User: The target is a Planctomycetota nitrate reductase, possibly just one domain: MINLFGQKSPRDPDAVLRIKQWAIELLGLGSDVAVTVMQLNCTEEGCPDVETVVGILEPGCQRKFKVFKPLAEVLRDDLEKVVRESIKEQE

The starting binder is a nanobody: QVQLVESGGGSVQAGGSLRLSCAASGSTSSIHVMAWFRQAPGKGREGVAVILLNDPHKDAVKGRFTISQDNAKNTLYLQMNSLKPEDTAMYYCAAADMSIDYLDFNDEDDWQYWGQGTQVTVSS

Backbone model:
Amino acid sequence: MINLFGQKSPRDPDAVLRIKQWAIELLGLGSDVAVTVMQLNCTEEGCPDVETVVGILEPGCQRKFKVFKPLAEVLRDDLEKVVRESIKEQE
Amino acid sequence: QVQLVESGGGSVQAGGSLRLSCAASGSTSSIHVMAWFRQAPGKGREGVAVILLNDPHKDAVKGRFTISQDNAKNTLYLQMNSLKPEDTAMYYCAAADMSIDYLDFNDEDDWQYWGQGTQVTVSS
Repeated sequence: MINLFGQKSPRDPDAVLRIKQWAIELLGLGSDVAVTVMQLNCTEEGCPDVETVVGILEPGCQRKFKVFKPLAEVLRDDLEKVVRESIKEQE
Repeated sequence: QVQLVESGGGSVQAGGSLRLSCAASGSTSSIHVMAWFRQAPGKGREGVAVILLNDPHKDAVKGRFTISQDNAKNTLYLQMNSLKPEDTAMYYCAAADMSIDYLDFNDEDDWQYWGQGTQVTVSS
């Protein structure tokens, strides 16, 4: 999808902003914590073609959450699920 | 400001293994993601593996290749097993710092720093 400025179709700035805001809310992040959104090829057997990875960048502590969907298809519930699963595993 | 230097390339028979290294120097404390790319003759660069630095779950992309890092995240490794002739390519290390808030692994233009490459040749 190409926007008015001819940017590449894998970039969806509205989806990036939504996912970043959802991560801030779900994890209670401060306004100065960097959130990076990545769309990656999934190279594992049986995996979808692409996945979305959300990275939380705190000094000395970085976390990542994987959603097996293209960037534009990621829902808040998808991110909430993987965040909750990560917290349970750390307990 | 960041320099990346790859090493460990060479020639190997099919089925063999190689471990590539990428030494990072300069202002590396701001680097948050690193990746390996490769470029076969006549083709564009394609992503091979990616790692978020300081991630306690430092899993590489599954399969024949494993990405990892050493102390202080100054050296990135790519362990390549069960090599095939189609893995023949120039392999590049790439990095991005904390100012980058979106990366597409298949878009080489999204990455800020690049090494010069190291050649991997797999003979049948």

Where do they meet?

Advisor: With each chain numbered sequentially, the binder's CDR3 loop pairs backbone to backbone with a target strand at V37 and Q39. Its aspartates form salt bridges with target K8, R11 and K20, while CDR1 and CDR2 lie against target M38, L40, L57, Q62 and K64. All structures and effects on binding here are computed, not measured.

User: If the binder carried P56Y, would it bind more strongly?

Advisor: No, predicted binding stays about the same. The CDR2 proline only grazes target Q62. Tyrosine lies against target K64 and K66 in a shifted pose, but brings no net gain.

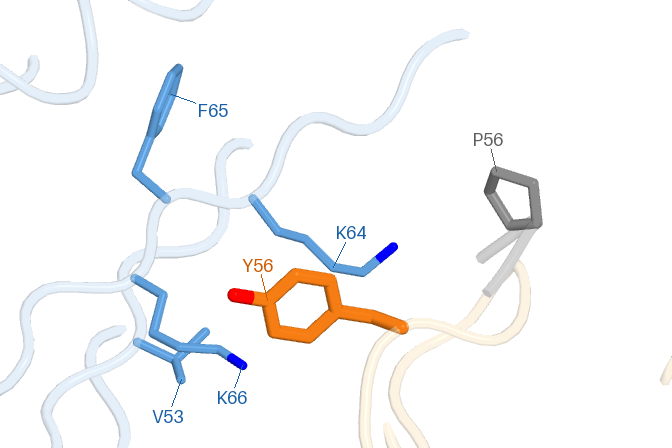
P56Y near target V53, K64 and K66, with the old binder overlaid on the new pose, the old side chain gray, the new one orange and target residues blue. Throughout, dashed lines are the polar contacts of just the one model drawn; some don't hold up in repeat predictions, and the text doesn't count them.

User: True or false: H57D with D107Y changes binding very little.

Advisor: True, as modelled. Binder position 57 goes from no steady contact to brushing target K64. Binder D107 hardly reaches target K8, whereas tyrosine rests on K8 and R11. Extra contact need not mean a better design.

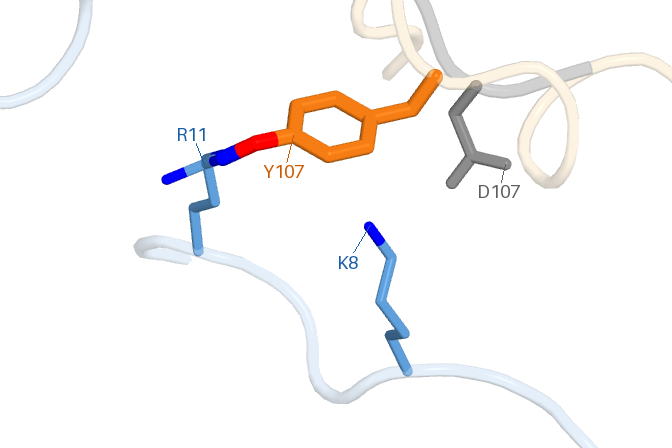
D107Y beside target K8 and R11.

User: Does N106R with D109W tend to improve or spoil binding?

Advisor: It is predicted to do neither. Binder position 106 trades a glancing touch on target N41 for one on Q39. At 109, tryptophan packing replaces the salt bridge to target K8, perhaps an even exchange, and the pose moves.

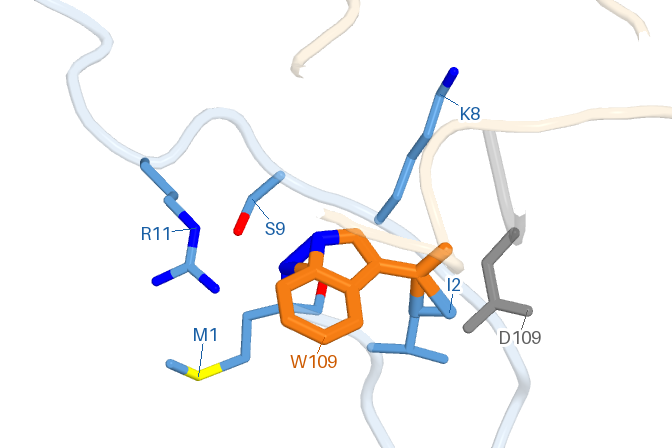
D109W with target K8, S9 and R11.

User: Tell me plainly whether D101S helps or harms binding.

Advisor: Neither, in the prediction. Despite a shift in pose, serine keeps the backbone bond to target V37 and replaces the salt bridge to K20 with a hydrogen bond. A neutral polar partner for that lysine seems sufficient.

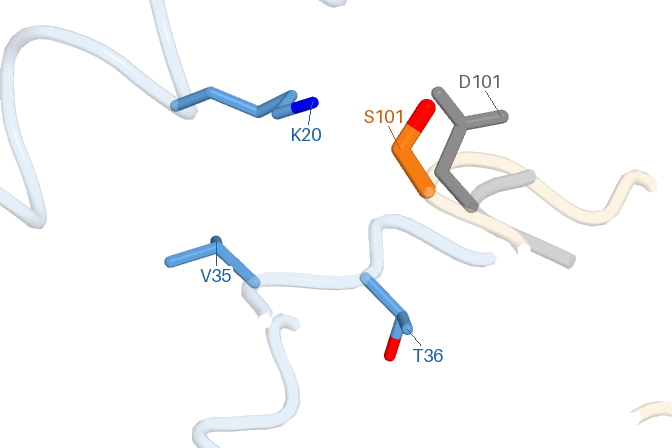
D101S with target K20, V35 and T36.

User: D104F with N106S: good idea or bad idea for binding?

Advisor: Bad idea; predicted binding drops. The original residues only skim target Q39 and N41. The mutant cannot be placed reliably, so contacts do not explain the loss.

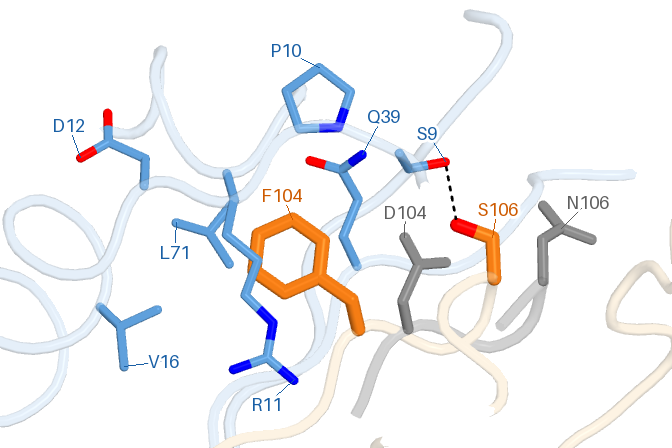
D104F and N106S with target R11, V16, Q39 and L71.

User: N54A with F105N: keep or toss?

Advisor: Either; computed binding is about level, though the mutant's pose is uncertain. Binder N54 originally rests on target Q62, while binder F105 covers target L40 and bonds to the Q39 backbone. What replaces those contacts is unclear. The starting nanobody remains the best design so far.

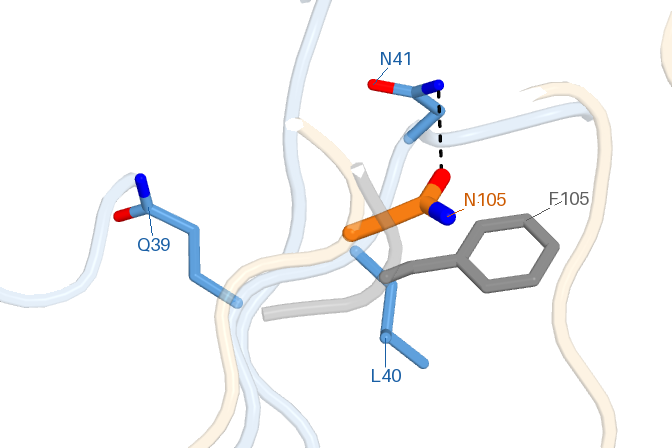
F105N with target Q39, L40 and N41.

User: If the binder carried L52Y and P56Y together, would binding get stronger?

Advisor: Yes, it is predicted to get much stronger, making this the best design so far. Binder L52 lay against target M38 and K64. In a new pose, its replacement covers target M38 and V53 and hydrogen-bonds to T36 and the backbones of T36 and G55, which a leucine side chain cannot do. Binder Y56 goes well beyond proline's faint contact, meeting target L40, V53 and K64 and hydrogen-bonding to E51 and K66. Binder L53 also settles onto target G55, L57 and K64.

P56Y alone made little difference, so L52Y appears necessary, although the two may cooperate.

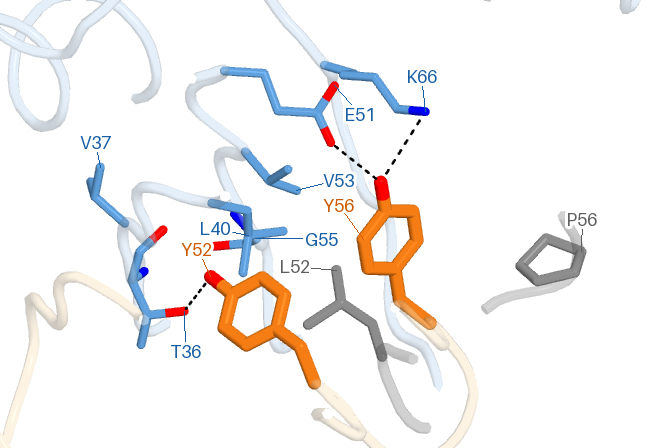
L52Y and P56Y with target T36, L40, E51, V53, G55 and K66.

User: True or false: adding D101L to that design changes binding very little.

Advisor: False; modelled binding deteriorates. The backbone bond to target V37 survives, but the salt bridge to K20 goes. Since serine was tolerated earlier, the likely problem is leaving that lysine without a polar partner.

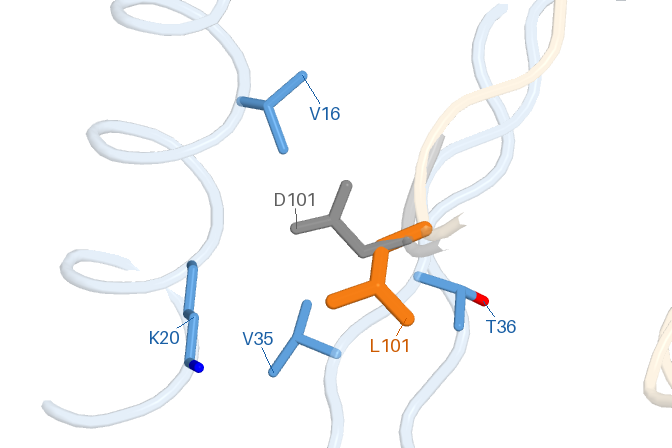
D101L with target V16, K20, V35 and T36.

User: Does D101L paired with Y102F improve or spoil binding?

Advisor: It spoils predicted binding badly. The pose shifts, and the leucine loses target K20 and pairs with the backbone of V35 instead of V37. Binder Y102 touched target R11, V16, V37, Q39 and L71; phenylalanine meets V16, K20 and V37. The drop exceeds that of D101L alone, suggesting that the tyrosine hydroxyl matters, at least in this pairing.

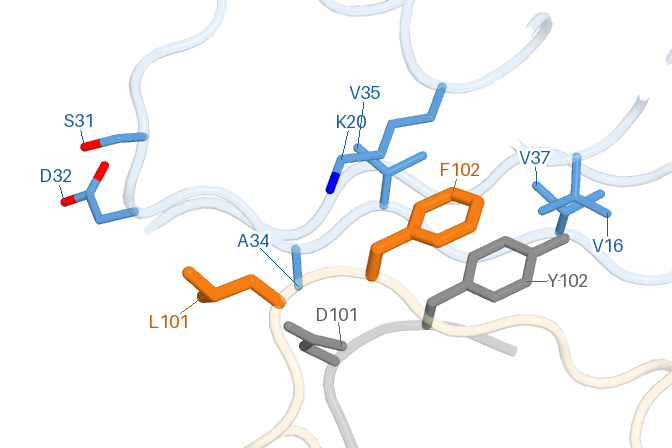
D101L and Y102F near target V16, K20, D32, V35 and V37, with the old binder overlaid on the new pose.

User: Tell me plainly whether H32Y helps or harms.

Advisor: It helps predicted binding, and joins L52Y and P56Y in the best design so far. The CDR1 histidine rests on target T36. Tyrosine spans both T36 and L57, so its larger ring probably covers this nonpolar patch better.

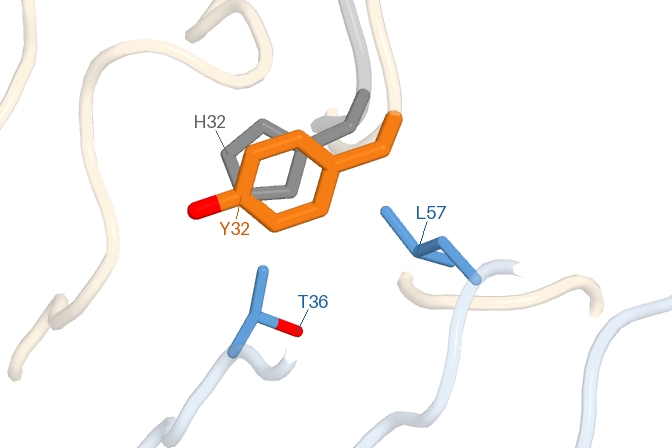
H32Y with target T36 and L57.

User: L53V with D55T: good idea or bad idea?

Advisor: Bad idea; computed affinity falls. Binder L53 covered target G55, L57 and Q62, whereas the shorter valine makes only a backbone hydrogen bond to Q62. Threonine gives up the aspartate's contact with target K64. Either swap could be responsible.

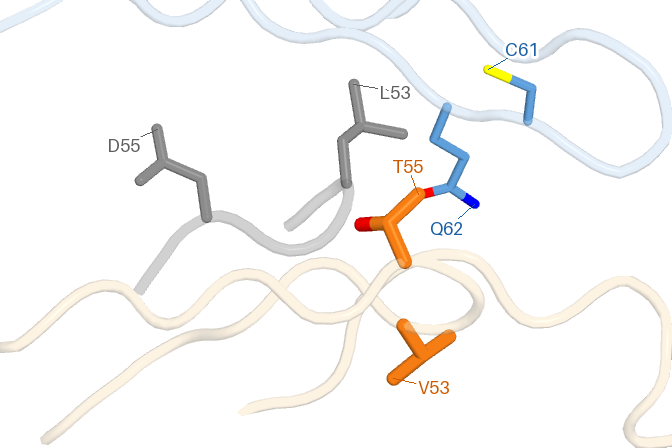
L53V and D55T near target C61 and Q62, with the old binder overlaid on the new pose.

User: D104N: keep or toss?

Advisor: Toss; predicted binding worsens sharply. In the best design so far, binder D104 hydrogen-bonds to target Q39. Asparagine merely brushes Q39 and N41, and binder N106 loses its bond to target N41. The two side chains are similar in size, so the carboxylate's charge or its ability to accept hydrogen bonds probably matters.

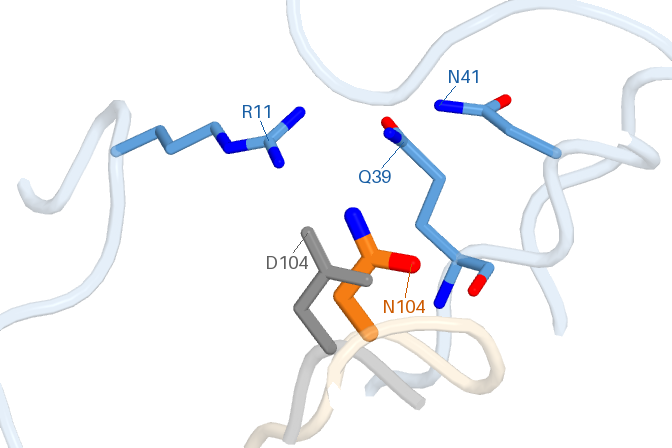
D104N with target R11, Q39 and N41.

User: Would L53R with I100T strengthen binding?

Advisor: No, it is expected to weaken greatly. Arginine loses the leucine's hold on target G55, L57 and Q62, and threonine loses a faint touch on T36. The binder shifts, and its Y52 no longer bonds to the target backbone. A charge may suit the leucine's patch poorly, though neither swap is tested alone.

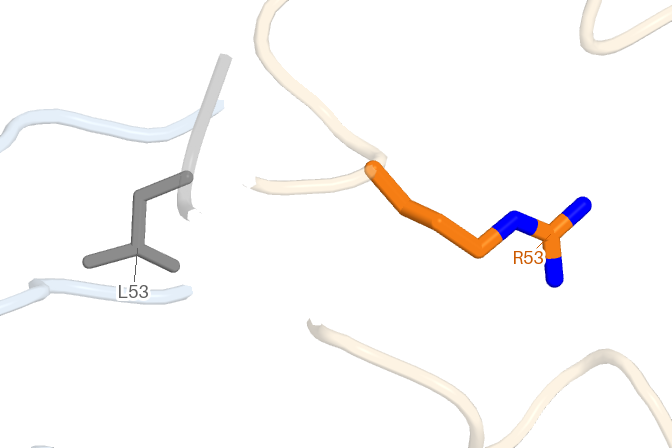
L53R, with the old binder overlaid on the new pose and no target residue near enough to draw.

User: True or false: Y52P with L53T changes binding very little.

Advisor: False; predicted binding deteriorates severely. No trustworthy pose emerges, so the new contacts are unknown. Removing both the tyrosine that bonds to target T36 and G55 and the leucine that covers target L57 is a plausible cause.

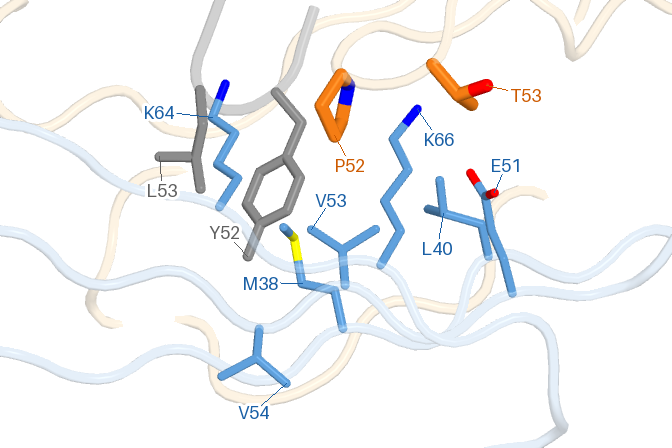
Y52P and L53T with target M38, L40, V53 and K64.

User: Does L53H alone tend to improve or spoil binding?

Advisor: It tends to spoil it, as modelled. Histidine only grazes target Q62, giving up the leucine's packing against G55 and L57. This single swap supports the idea that the patch prefers leucine's nonpolar shape.

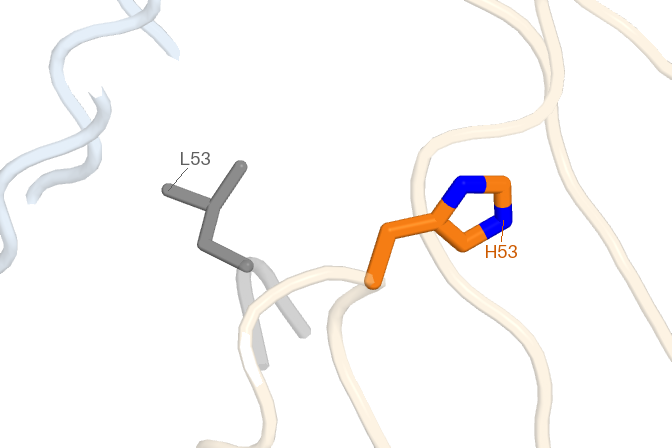
L53H, with the old binder overlaid on the new pose and no target residue within drawing range.

User: Plainly, does Y102I help or harm?

Advisor: It harms predicted binding greatly. Tyrosine lay across target V16, V37, Q39 and L71, while isoleucine scarcely reaches T36 and M38. The pose moves, and binder D101 loses its salt bridge to target K20. A short, branched side chain apparently cannot replace the ring as an anchor.

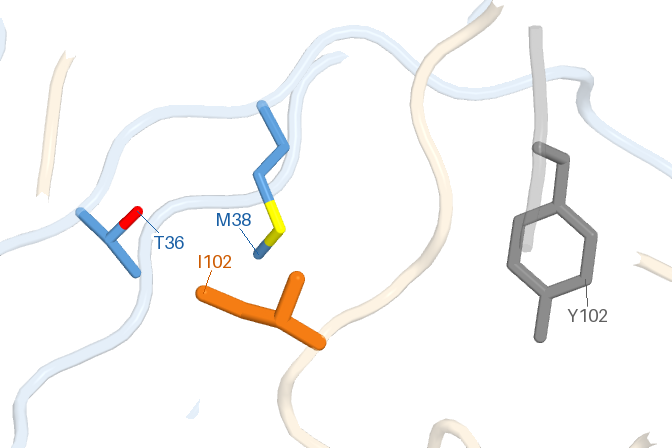
Y102I near target T36 and M38, with the old binder overlaid on the new pose.

User: N54G with L103I: good idea or bad idea?

Advisor: Good idea; predicted affinity rises, and both swaps are kept. Glycine gives up a hydrogen bond to target Q62. Isoleucine, like leucine, rests on target M38 and pairs with the backbone of V37 and Q39. These contacts do not explain the gain, and neither swap can take sole credit.

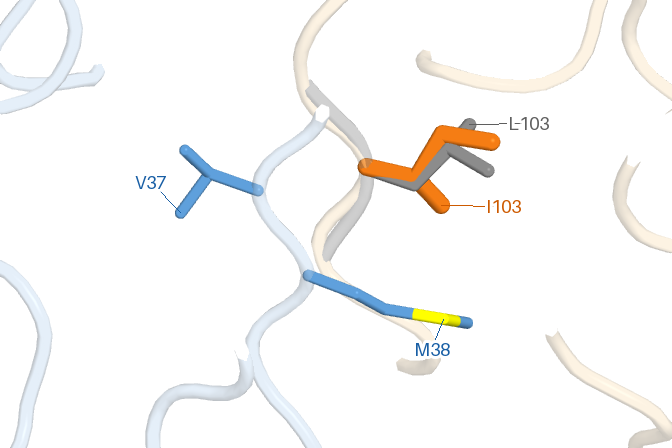
L103I with target V37 and M38.

User: Which design is best overall?

Advisor: The one carrying H32Y, L52Y, N54G, P56Y and L103I. It is predicted to bind far better than the start, with a confidently modelled interface: QVQLVESGGGSVQAGGSLRLSCAASGSTSSIYVMAWFRQAPGKGREGVAVIYLGDYHKDAVKGRFTISQDNAKNTLYLQMNSLKPEDTAMYYCAAADMSIDYIDFNDEDDWQYWGQGTQVTVSS

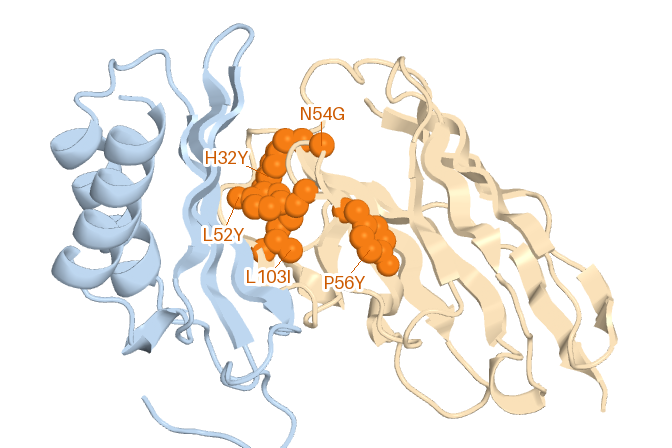
The final complex, with the target pale blue, the binder pale orange and side chains that differ from the start as orange spheres.

User: What does this target want from a binder?

Advisor: The predictions favor a CDR3 whose backbone pairs with target V37 and Q39 through binder positions 101, 103 and 105. Along that stretch, they favor a polar partner for target K20 at 101, tyrosine at 102 and aspartate at 104. Nonpolar side chains at 103 and 105 cover target M38 and L40, and nearby binder aspartates meet target K8 and R11.

In the other loops, they favor binder Y32 over target T36 and L57, binder Y52 bonding to target T36 and G55, and binder L53 against target G55 and L57. Binder Y56 arrives with Y52 but is not among the final contacts, so its role is less certain.

They argue against leucine at binder position 101, losing the ring at 102, even a conservative amide at 104, and replacing the tyrosine and leucine pair at 52 and 53.